# Nanobody edits against a terminase gpP-related DNA-binding protein

The target is a terminase gpP N-terminus-related DNA-binding protein from Actinomycetes, or possibly one domain of it. The site is a mostly helical surface in the C-terminal half of the sequence.

Target sequence: MNVSYSREQRREALKVYRRTGSVTKTILLLGYPGRWTLHKWIREAGKPVSKPKRAQRLTHYPFKTKLSAVEMFSKGARPGQIASQLGLRSPMSVYSWVERYRQEGEWGLMSRKERG

Starting nanobody (VHH): QVQLVETGGGLVQAGGSLRLSCAASGRSIRNLNIAWFRQAPGTEREFVALIKSDGTTAYADSVKGRFVISRDNDKNMAYLQMNSLKSEDTAIYYCGALKGSLTGTGNLGYLIAYWGQGTQVTVSS

The two are predicted to dock like this:
């Protein structure tokens, strides 16, 4: 069965993208579209998304916890399941760690102190 | 940064074989994991095969036993040998590279740091 997306689905995806500031978070929250399709829709929309507010405070987790989260994610676990299993305050941390991992690998999960 | 360029795509008859190449530049792939994905029109990009820096491999069930992924670190190349091709293998094939180490393939596409532009494979009846 070929997958096609309605104008309403595209509109909702772009709306969620504006709130998260992240393609990865958007796809994980909605379950659609694919990364390539969402990048295409963002380009076609022609406008920068609103800048997300700076994090007011982040719970600090050790490197091993963040790595476990990304490892569970790589095996197919959903961020909500990961947060529950690892005792995280919010699944939103998993989305952020996945993106940092994509960009920098394990290095992206280390704090300034842990980097040395 | 790593740039990836796929070559070797083309038109091939069902039952035939094709070898795709992924040429990397900008840095060595020796410490990177390399994966192939594919995308047919109107579908999402799907995992095909993975080769880790240590040489271990994983395959999607749909290609297991027919496709072989390999790497040549000295030439900065990865390859996908595709045998016993079927019409459902028709797609654009993409090579991707990951900066971190991996243990799963379920969400691998979200972890790819670098993608090539893709090469078309068309399998005719």
């Amino acid at each position: 069965m070929n997958v096609s997306y309605s104008r309403e689905q595209r509109r909702e995806a772009l709306k969620v993208y504006r709130r998260t500031g992240s393609v990865t978070k958007t796809i994980l929250l909605l379950g659609y579209p694919g990364r390539w399709t969402l990048h295409k829709w963002i380009r076609e929309a022609g406008k920068p998304v609103s800048k997300p507010k700076r994090a007011q405070r982040l719970t600090h987790y050790p490197f091993k916890t963040k790595l476990s989260a990304v490892e569970m994610f790589s095996k197919g676990a959903r961020p909500g399941q990961i947060a529950s299993q690892l005792g995280l305050r919010s699944p939103m941390s998993v989305y952020s760690w996945v993106e940092r991992y994509r960009q920098e690998g394990e290095w992206g999960l280390m704090s300034r102190k842990e980097r040395g | 940064q790593v740039q990836l360029v796929e070559t070797g795509g083309g038109l091939v008859q069902a039952g035939g074989s094709l070898r795709l190449s992924c040429a990397a530049s900008g840095r060595s792939i020796r410490n990177l994991n390399i994966a192939w994905f594919r995308q047919a029109p109107g579908t999402e990009r799907e995992f095909v095969a993975l080769i880790k820096s240590d040489g271990t491999t994983a395959y999607a069930d749909s290609v297991k036993g027919r496709f072989v992924i390999s790497r040549d670190n000295d030439k900065n190349m990865a390859y996908l040998q595709m045998n016993s091709l079927k019409s459902e293998d028709t797609a654009i094939y993409y090579c991707g590279a990951l900066k971190g180490s991996l243990t799963g393939t379920g969400n691998l596409g979200y972890l790819i740091a670098y993608w090539g532009q893709g090469t078309q494979v068309t399998v005719s009846s």

All structures and binding outcomes here are computed predictions, not measurements. Numbering is sequential along each chain and follows no antibody scheme.

The starting binder mainly uses its CDR3 loop. Its Tyr110 lies against target Phe73, and its Leu111 against target Phe73, Ser74 and Tyr101. Binder Gly106 and Asn107 form backbone hydrogen bonds with target Ser74, while binder Lys99 and Ser101 engage the target between Tyr101 and Glu106. Framework residues Glu44 and Arg45 meet target Gly34 and Trp36, respectively. Each candidate is made from, and compared with, the best design so far, called the incumbent.

## 1. K99R

K99R leaves the modelled interaction essentially unchanged and is not kept. Like lysine, this CDR3 arginine hydrogen-bonds to the backbone of target Gln103 and rests against Glu104. Packing against Gln103 disappears and other loop contacts rearrange, but the two long, positive side chains appear interchangeable.

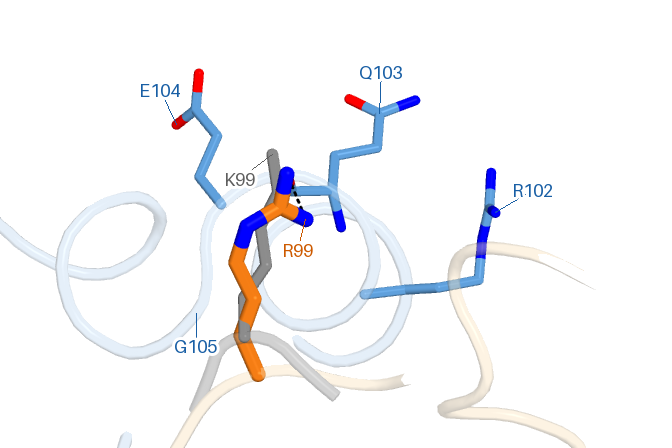
K99R beside target Gln103 and Glu104, with the old side chain gray, the new one orange and target residues blue. In every panel, a dashed line is a polar contact in that particular model; the discussion ignores those that don't recur across predictions.

## 2. N107Y

With N107Y, the modelled interaction becomes far weaker. Binder Asn107 fits against target Phe73 and Ser74, hydrogen-bonding to the backbone of each, whereas the candidate cannot be placed reliably. A bulky ring probably cannot reproduce the close approach of the small amide.

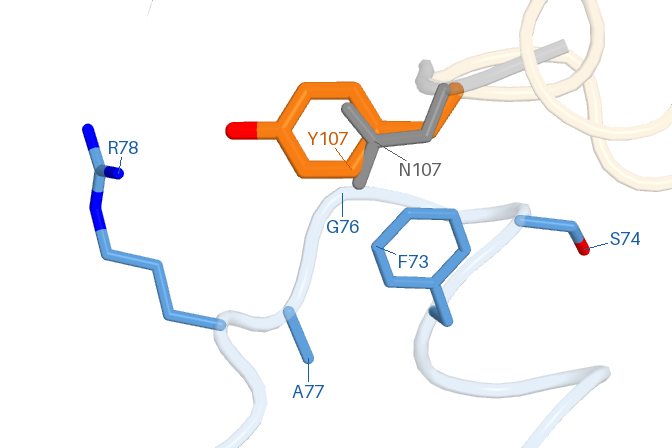
N107Y near target Phe73, Ser74 and Gly76.

## 3. S101T, L108Q and L111P

Together, S101T, L108Q and L111P greatly weaken the modelled interaction, leaving no dependable pose. In the incumbent, Ser101 hydrogen-bonds to target Tyr101 and Glu106, Leu108 grazes target Ser74, and Leu111 supplies hydrophobic packing. Proline could both reduce that packing and distort CDR3, although its effect is not isolated.

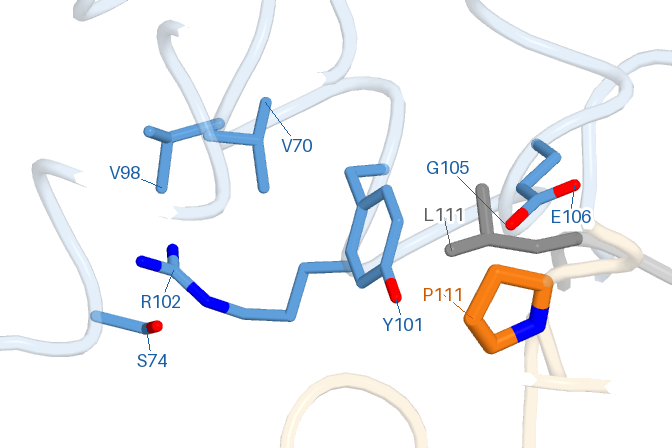
L111P among target Val70, Ser74, Val98 and Tyr101.

## 4. T103G, G106N and L108G

The candidate carrying T103G, G106N and L108G has a much weaker modelled interaction and an uncertain placement. Of the replaced residues, only Gly106 makes substantial contact, through its backbone bond to target Ser74. Redistributing glycines changes where a loop can bend, which may disrupt this pairing.

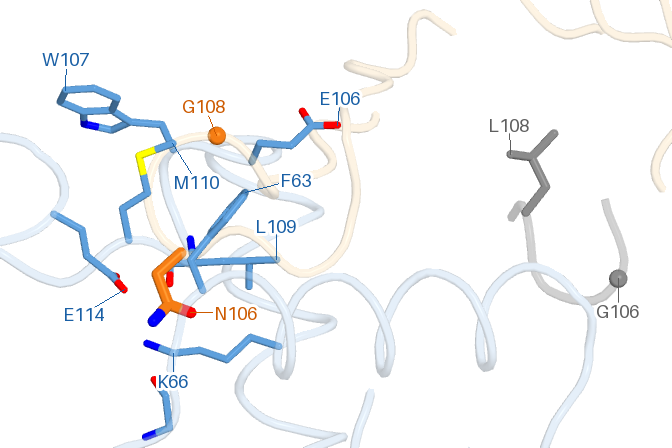
G106N and L108G overlaid on the earlier pose, with target Tyr61, Phe63, Glu106 and Trp107.

## 5. L111F

L111F strengthens the modelled interaction, and this candidate becomes the incumbent. Phenylalanine keeps leucine's contacts with target Phe73, Ser74 and Tyr101 and also reaches Val70 and Val98, suggesting that the larger ring fills this hydrophobic patch better. Elsewhere, binder Leu102 gains contact with target Ser74, and the backbone of binder Thr103 bonds to target Glu71. The backbone bond from binder Ser101 to target Glu106 is lost.

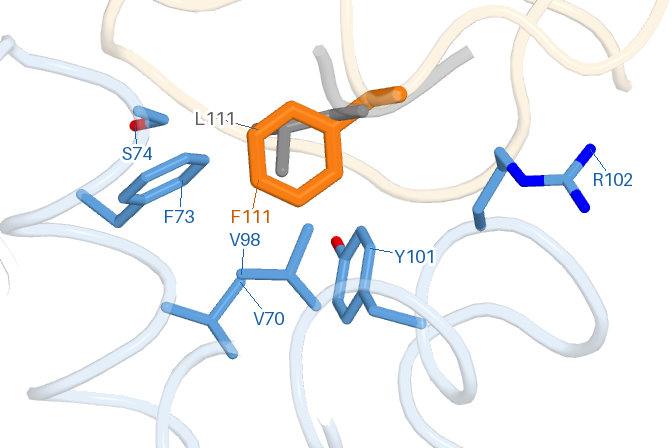
L111F with target Val70, Phe73, Val98 and Tyr101.

## 6. T103E

The modelled interaction weakens sharply after T103E. The incumbent's Thr103 hydrogen-bonds to target Glu71 through both backbone and side chain, but glutamate holds no stable contact. Binder Lys99 also stops packing against target Gln103 and Glu104. Repulsion between the new carboxylate and Glu71 is a plausible cause.

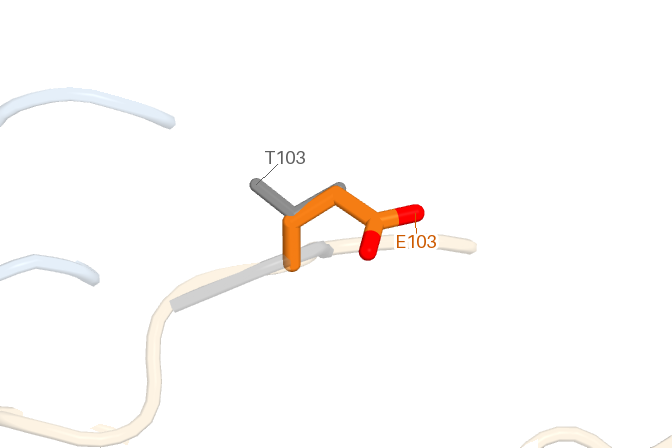
T103E with the old binder overlaid on the new pose and no target residue near enough to draw.

## 7. G100N

G100N makes the modelled interaction far weaker. Binder Gly100 only brushes target Tyr101, so direct contacts do not explain why the candidate lacks a reliable pose. Glycine may help CDR3 adopt a suitable backbone shape.

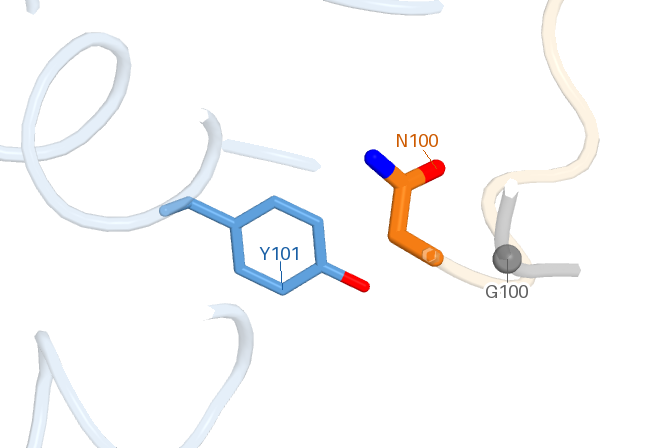
G100N beside target Tyr101.

## 8. G100R, S101N and Y110H

Combining G100R, S101N and Y110H gives a weaker modelled interaction. In a shifted pose, binder Arg100 hydrogen-bonds to the backbones of target Tyr101, Arg102 and Gln103. Binder Asn101 retains the backbone bond to target Tyr101, and binder His110 still meets target Phe73. However, binder Lys99 loses its hold on target Gln103 and Glu104. The arginine may displace its neighbour, so that new hydrogen bonds come at the expense of existing contacts.

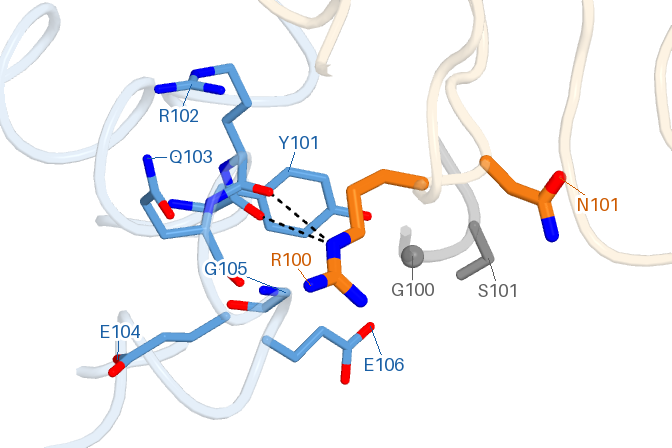
G100R and S101N along the target stretch from Tyr101 to Glu106.

## 9. L102K, N107Y and F111L

A far weaker modelled interaction follows L102K, N107Y and F111L, with no trustworthy placement. Lysine introduces charge where binder Leu102 lies against target Val70, Glu71, Ser74 and Tyr101. Its own effect is unknown, because N107Y is already damaging alone and F111L undoes the earlier gain.

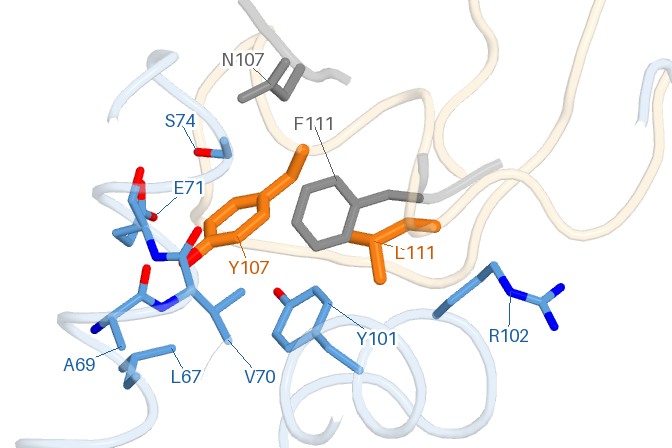
N107Y and F111L superimposed on the earlier pose, with target Val70, Glu71, Ser74 and Tyr101.

## 10. T105E

T105E weakens the modelled interaction severely. Binder Thr105 pairs backbone to backbone with target Ser74, a bond glutamate could in principle keep, yet no dependable pose emerges. Replacing a short, branched residue with a long, charged one may alter the turn that presents this backbone.

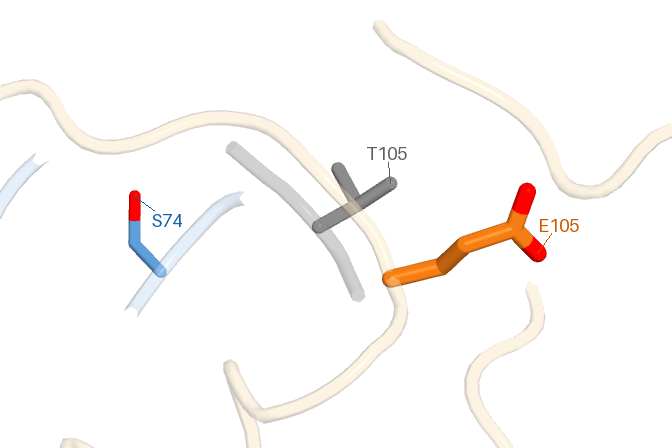
T105E overlaid on the earlier pose beside target Ser74.

## 11. Y110F

With Y110F the modelled interaction gets stronger, and the edit joins L111F in the incumbent. Both rings lie against target Phe73, so the contacts do not explain the gain. Removing the hydroxyl may avoid the cost of partly burying a polar group against a nonpolar surface.

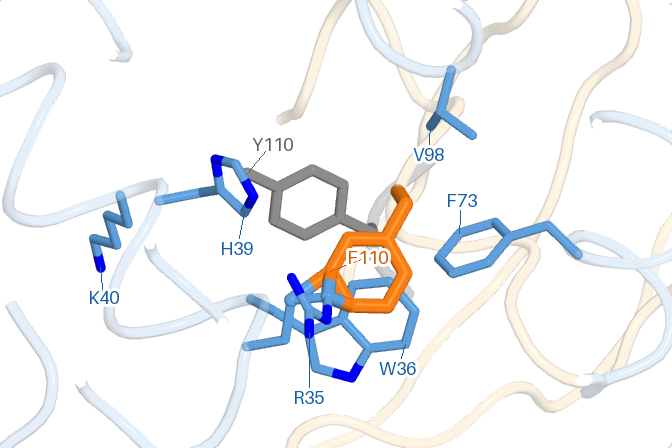
Y110F with target Trp36, His39, Phe73 and Val98.

## 12. R30S, F110L and F111L

The modelled interaction is much weaker with R30S, F110L and F111L. Position 30, in CDR1, has no lasting contact before or after. As the pose shifts, binder Leu110 keeps target Phe73 and adds Leu28 and Leu29, while binder Leu111 no longer reaches target Val98. Backbone bonds from binder residues 103 to 105 to target Glu71 and Ser74 also vanish. The aromatic rings may help hold the whole loop in register.

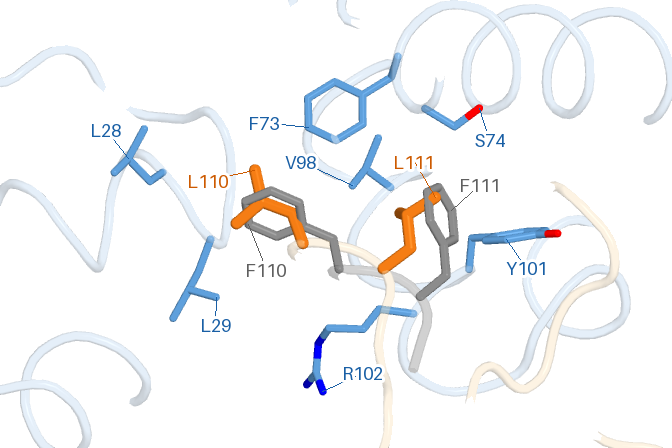
F110L and F111L with target Leu28, Leu29, Phe73, Val98 and Tyr101.

## 13. I112L

I112L produces a far weaker modelled interaction and no reliable pose. Binder Ile112 has only marginal contact with target Arg102, too little to account for the result. Isoleucine branches closer to the backbone than leucine, which may help position the adjacent CDR3 phenylalanines.

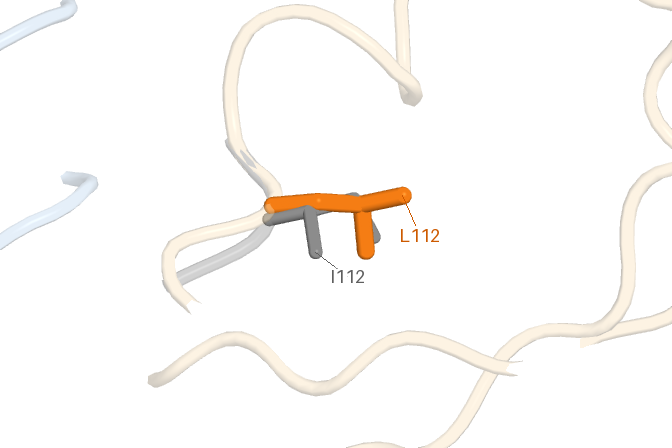
I112L, with no target residue close enough to show.

## 14. G104S

After G104S, the modelled interaction gets weaker. The glycine backbone hydrogen-bonds to target Ser74; serine instead bonds through its side chain and rests against target Ser74 and Lys75. Binder Leu102 gains a backbone bond to target Tyr101, but binder Thr103 and Thr105 lose their bonds to target Glu71 and Ser74, respectively. These losses apparently outweigh the additions.

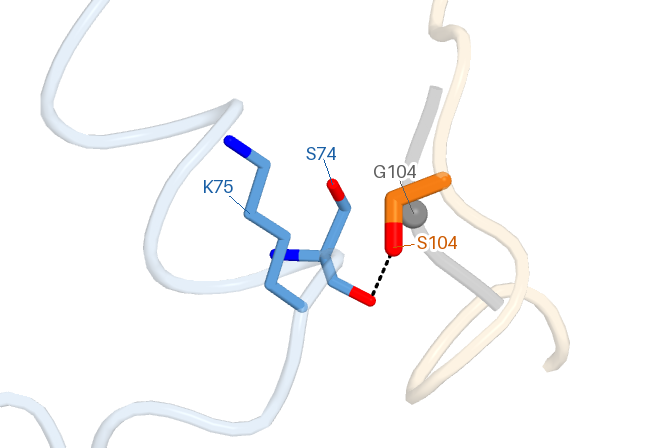
G104S next to target Ser74 and Lys75.

## 15. G100N

Applied to the incumbent that now carries Phe110, G100N again leaves the modelled interaction far weaker. Binder Gly100 still only skims target Tyr101, and the candidate has no well-defined placement. An indirect effect on loop shape remains a possible explanation.

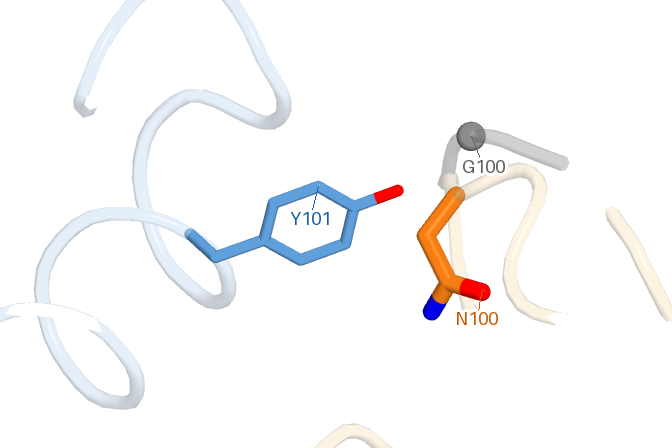
G100N with target Tyr101.

## 16. T103D

T103D greatly weakens the modelled interaction. The incumbent's hydrogen bonds from Thr103 to target Glu71 give way to an unreliable pose. Both acidic replacements fare badly despite their different lengths, which suggests that Glu71 needs a hydrogen-bond donor opposite it and repels a negative charge.

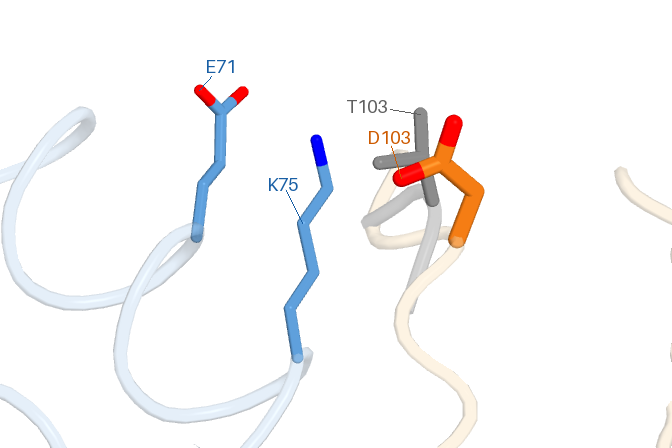
T103D near target Glu71 and Lys75.

## 17. S53W, K99Y and G106A

S53W, K99Y and G106A together yield a stronger modelled interaction, and all are carried forward. The pose shifts, and binder Ser101 loses its side-chain bond to target Glu106. Binder Tyr99 lies against target Gln103 and Glu104 without lysine's hydrogen bond. Binder Ala106 preserves the backbone pairing with target Ser74 and adds contact with Lys75. Position 53, in CDR2, makes no sustained contact as either residue. Better packing may explain the gain, but no single edit can be credited.

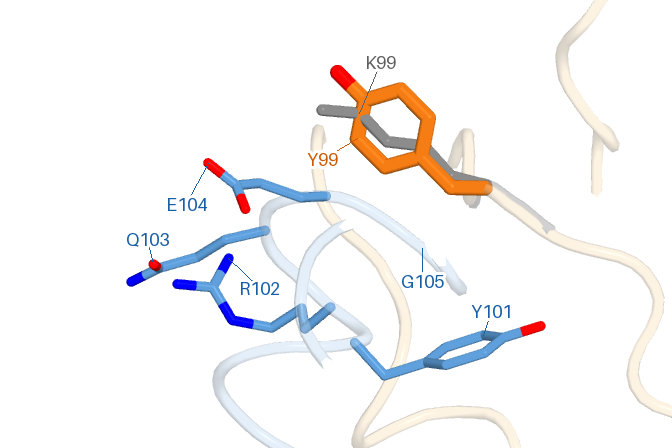
K99Y beside target Tyr101, Gln103 and Glu104.

## 18. G100E, S101D and F110L

With G100E, S101D and F110L, the modelled interaction becomes far weaker, and the candidate cannot be placed with confidence. Acidic residues replace binder Gly100, which grazes target Tyr101 and Glu106, and binder Ser101, whose backbone bonds to target Tyr101. Repulsion from Glu106 and loss of the ring against target Phe73 could both contribute.

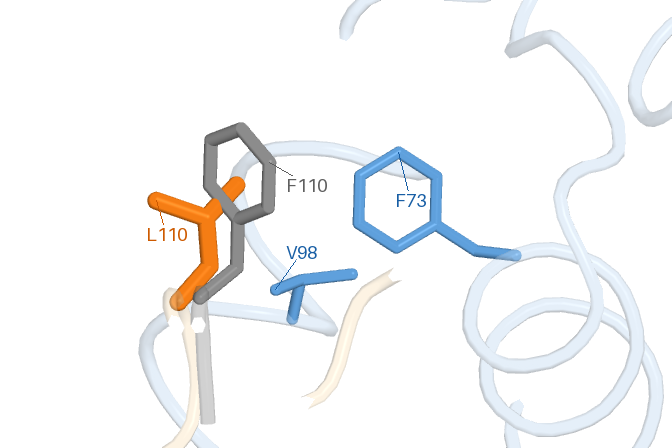
F110L superimposed on the earlier pose, with target Phe73 and Val98.

## Final design

The best design is candidate 17, carrying S53W, K99Y, G106A, Y110F and L111F. Its modelled interaction is far stronger than that of the starting nanobody, and its interface is predicted with confidence.

Final sequence: QVQLVETGGGLVQAGGSLRLSCAASGRSIRNLNIAWFRQAPGTEREFVALIKWDGTTAYADSVKGRFVISRDNDKNMAYLQMNSLKSEDTAIYYCGALYGSLTGTANLGFFIAYWGQGTQVTVSS

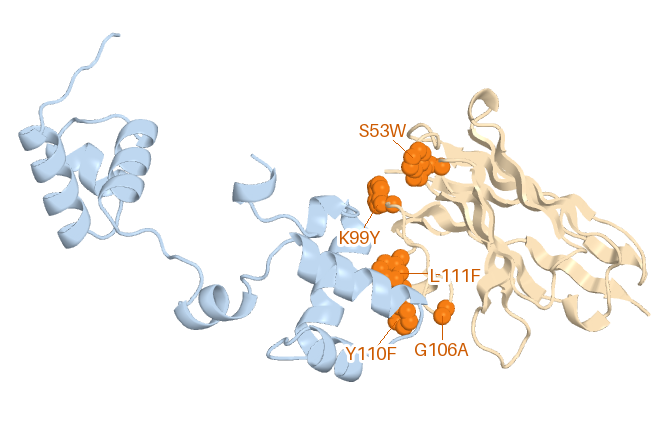
The final complex, with the target pale blue, the binder pale orange and side chains that differ from the start as orange spheres.

## What this target wants from a binder

The predictions favor a CDR3 that covers the hydrophobic patch formed by target Val70, Phe73, Val98 and Tyr101. Phenylalanines at binder positions 110 and 111 have the clearest support, since each improves the design as a single edit. Binder Leu102 adds nonpolar packing nearby.

They also favor small residues that preserve the hydrogen bonds around target Glu71 and Ser74: a hydroxyl at binder Thr103, the backbones of Gly104 and Ala106, and a compact amide at Asn107. At the other edge, binder Ser101 bonds through its backbone to target Tyr101. Binder position 99 is more permissive, accepting lysine, arginine or, alongside other edits, tyrosine against target Glu104.

The predictions disfavor acidic residues at binder position 103, glutamate at 105, tyrosine at 107, and added contacts that displace established ones. Binder Gly100 and Ile112 are also best retained: they hardly meet the target, but may shape the loop that does.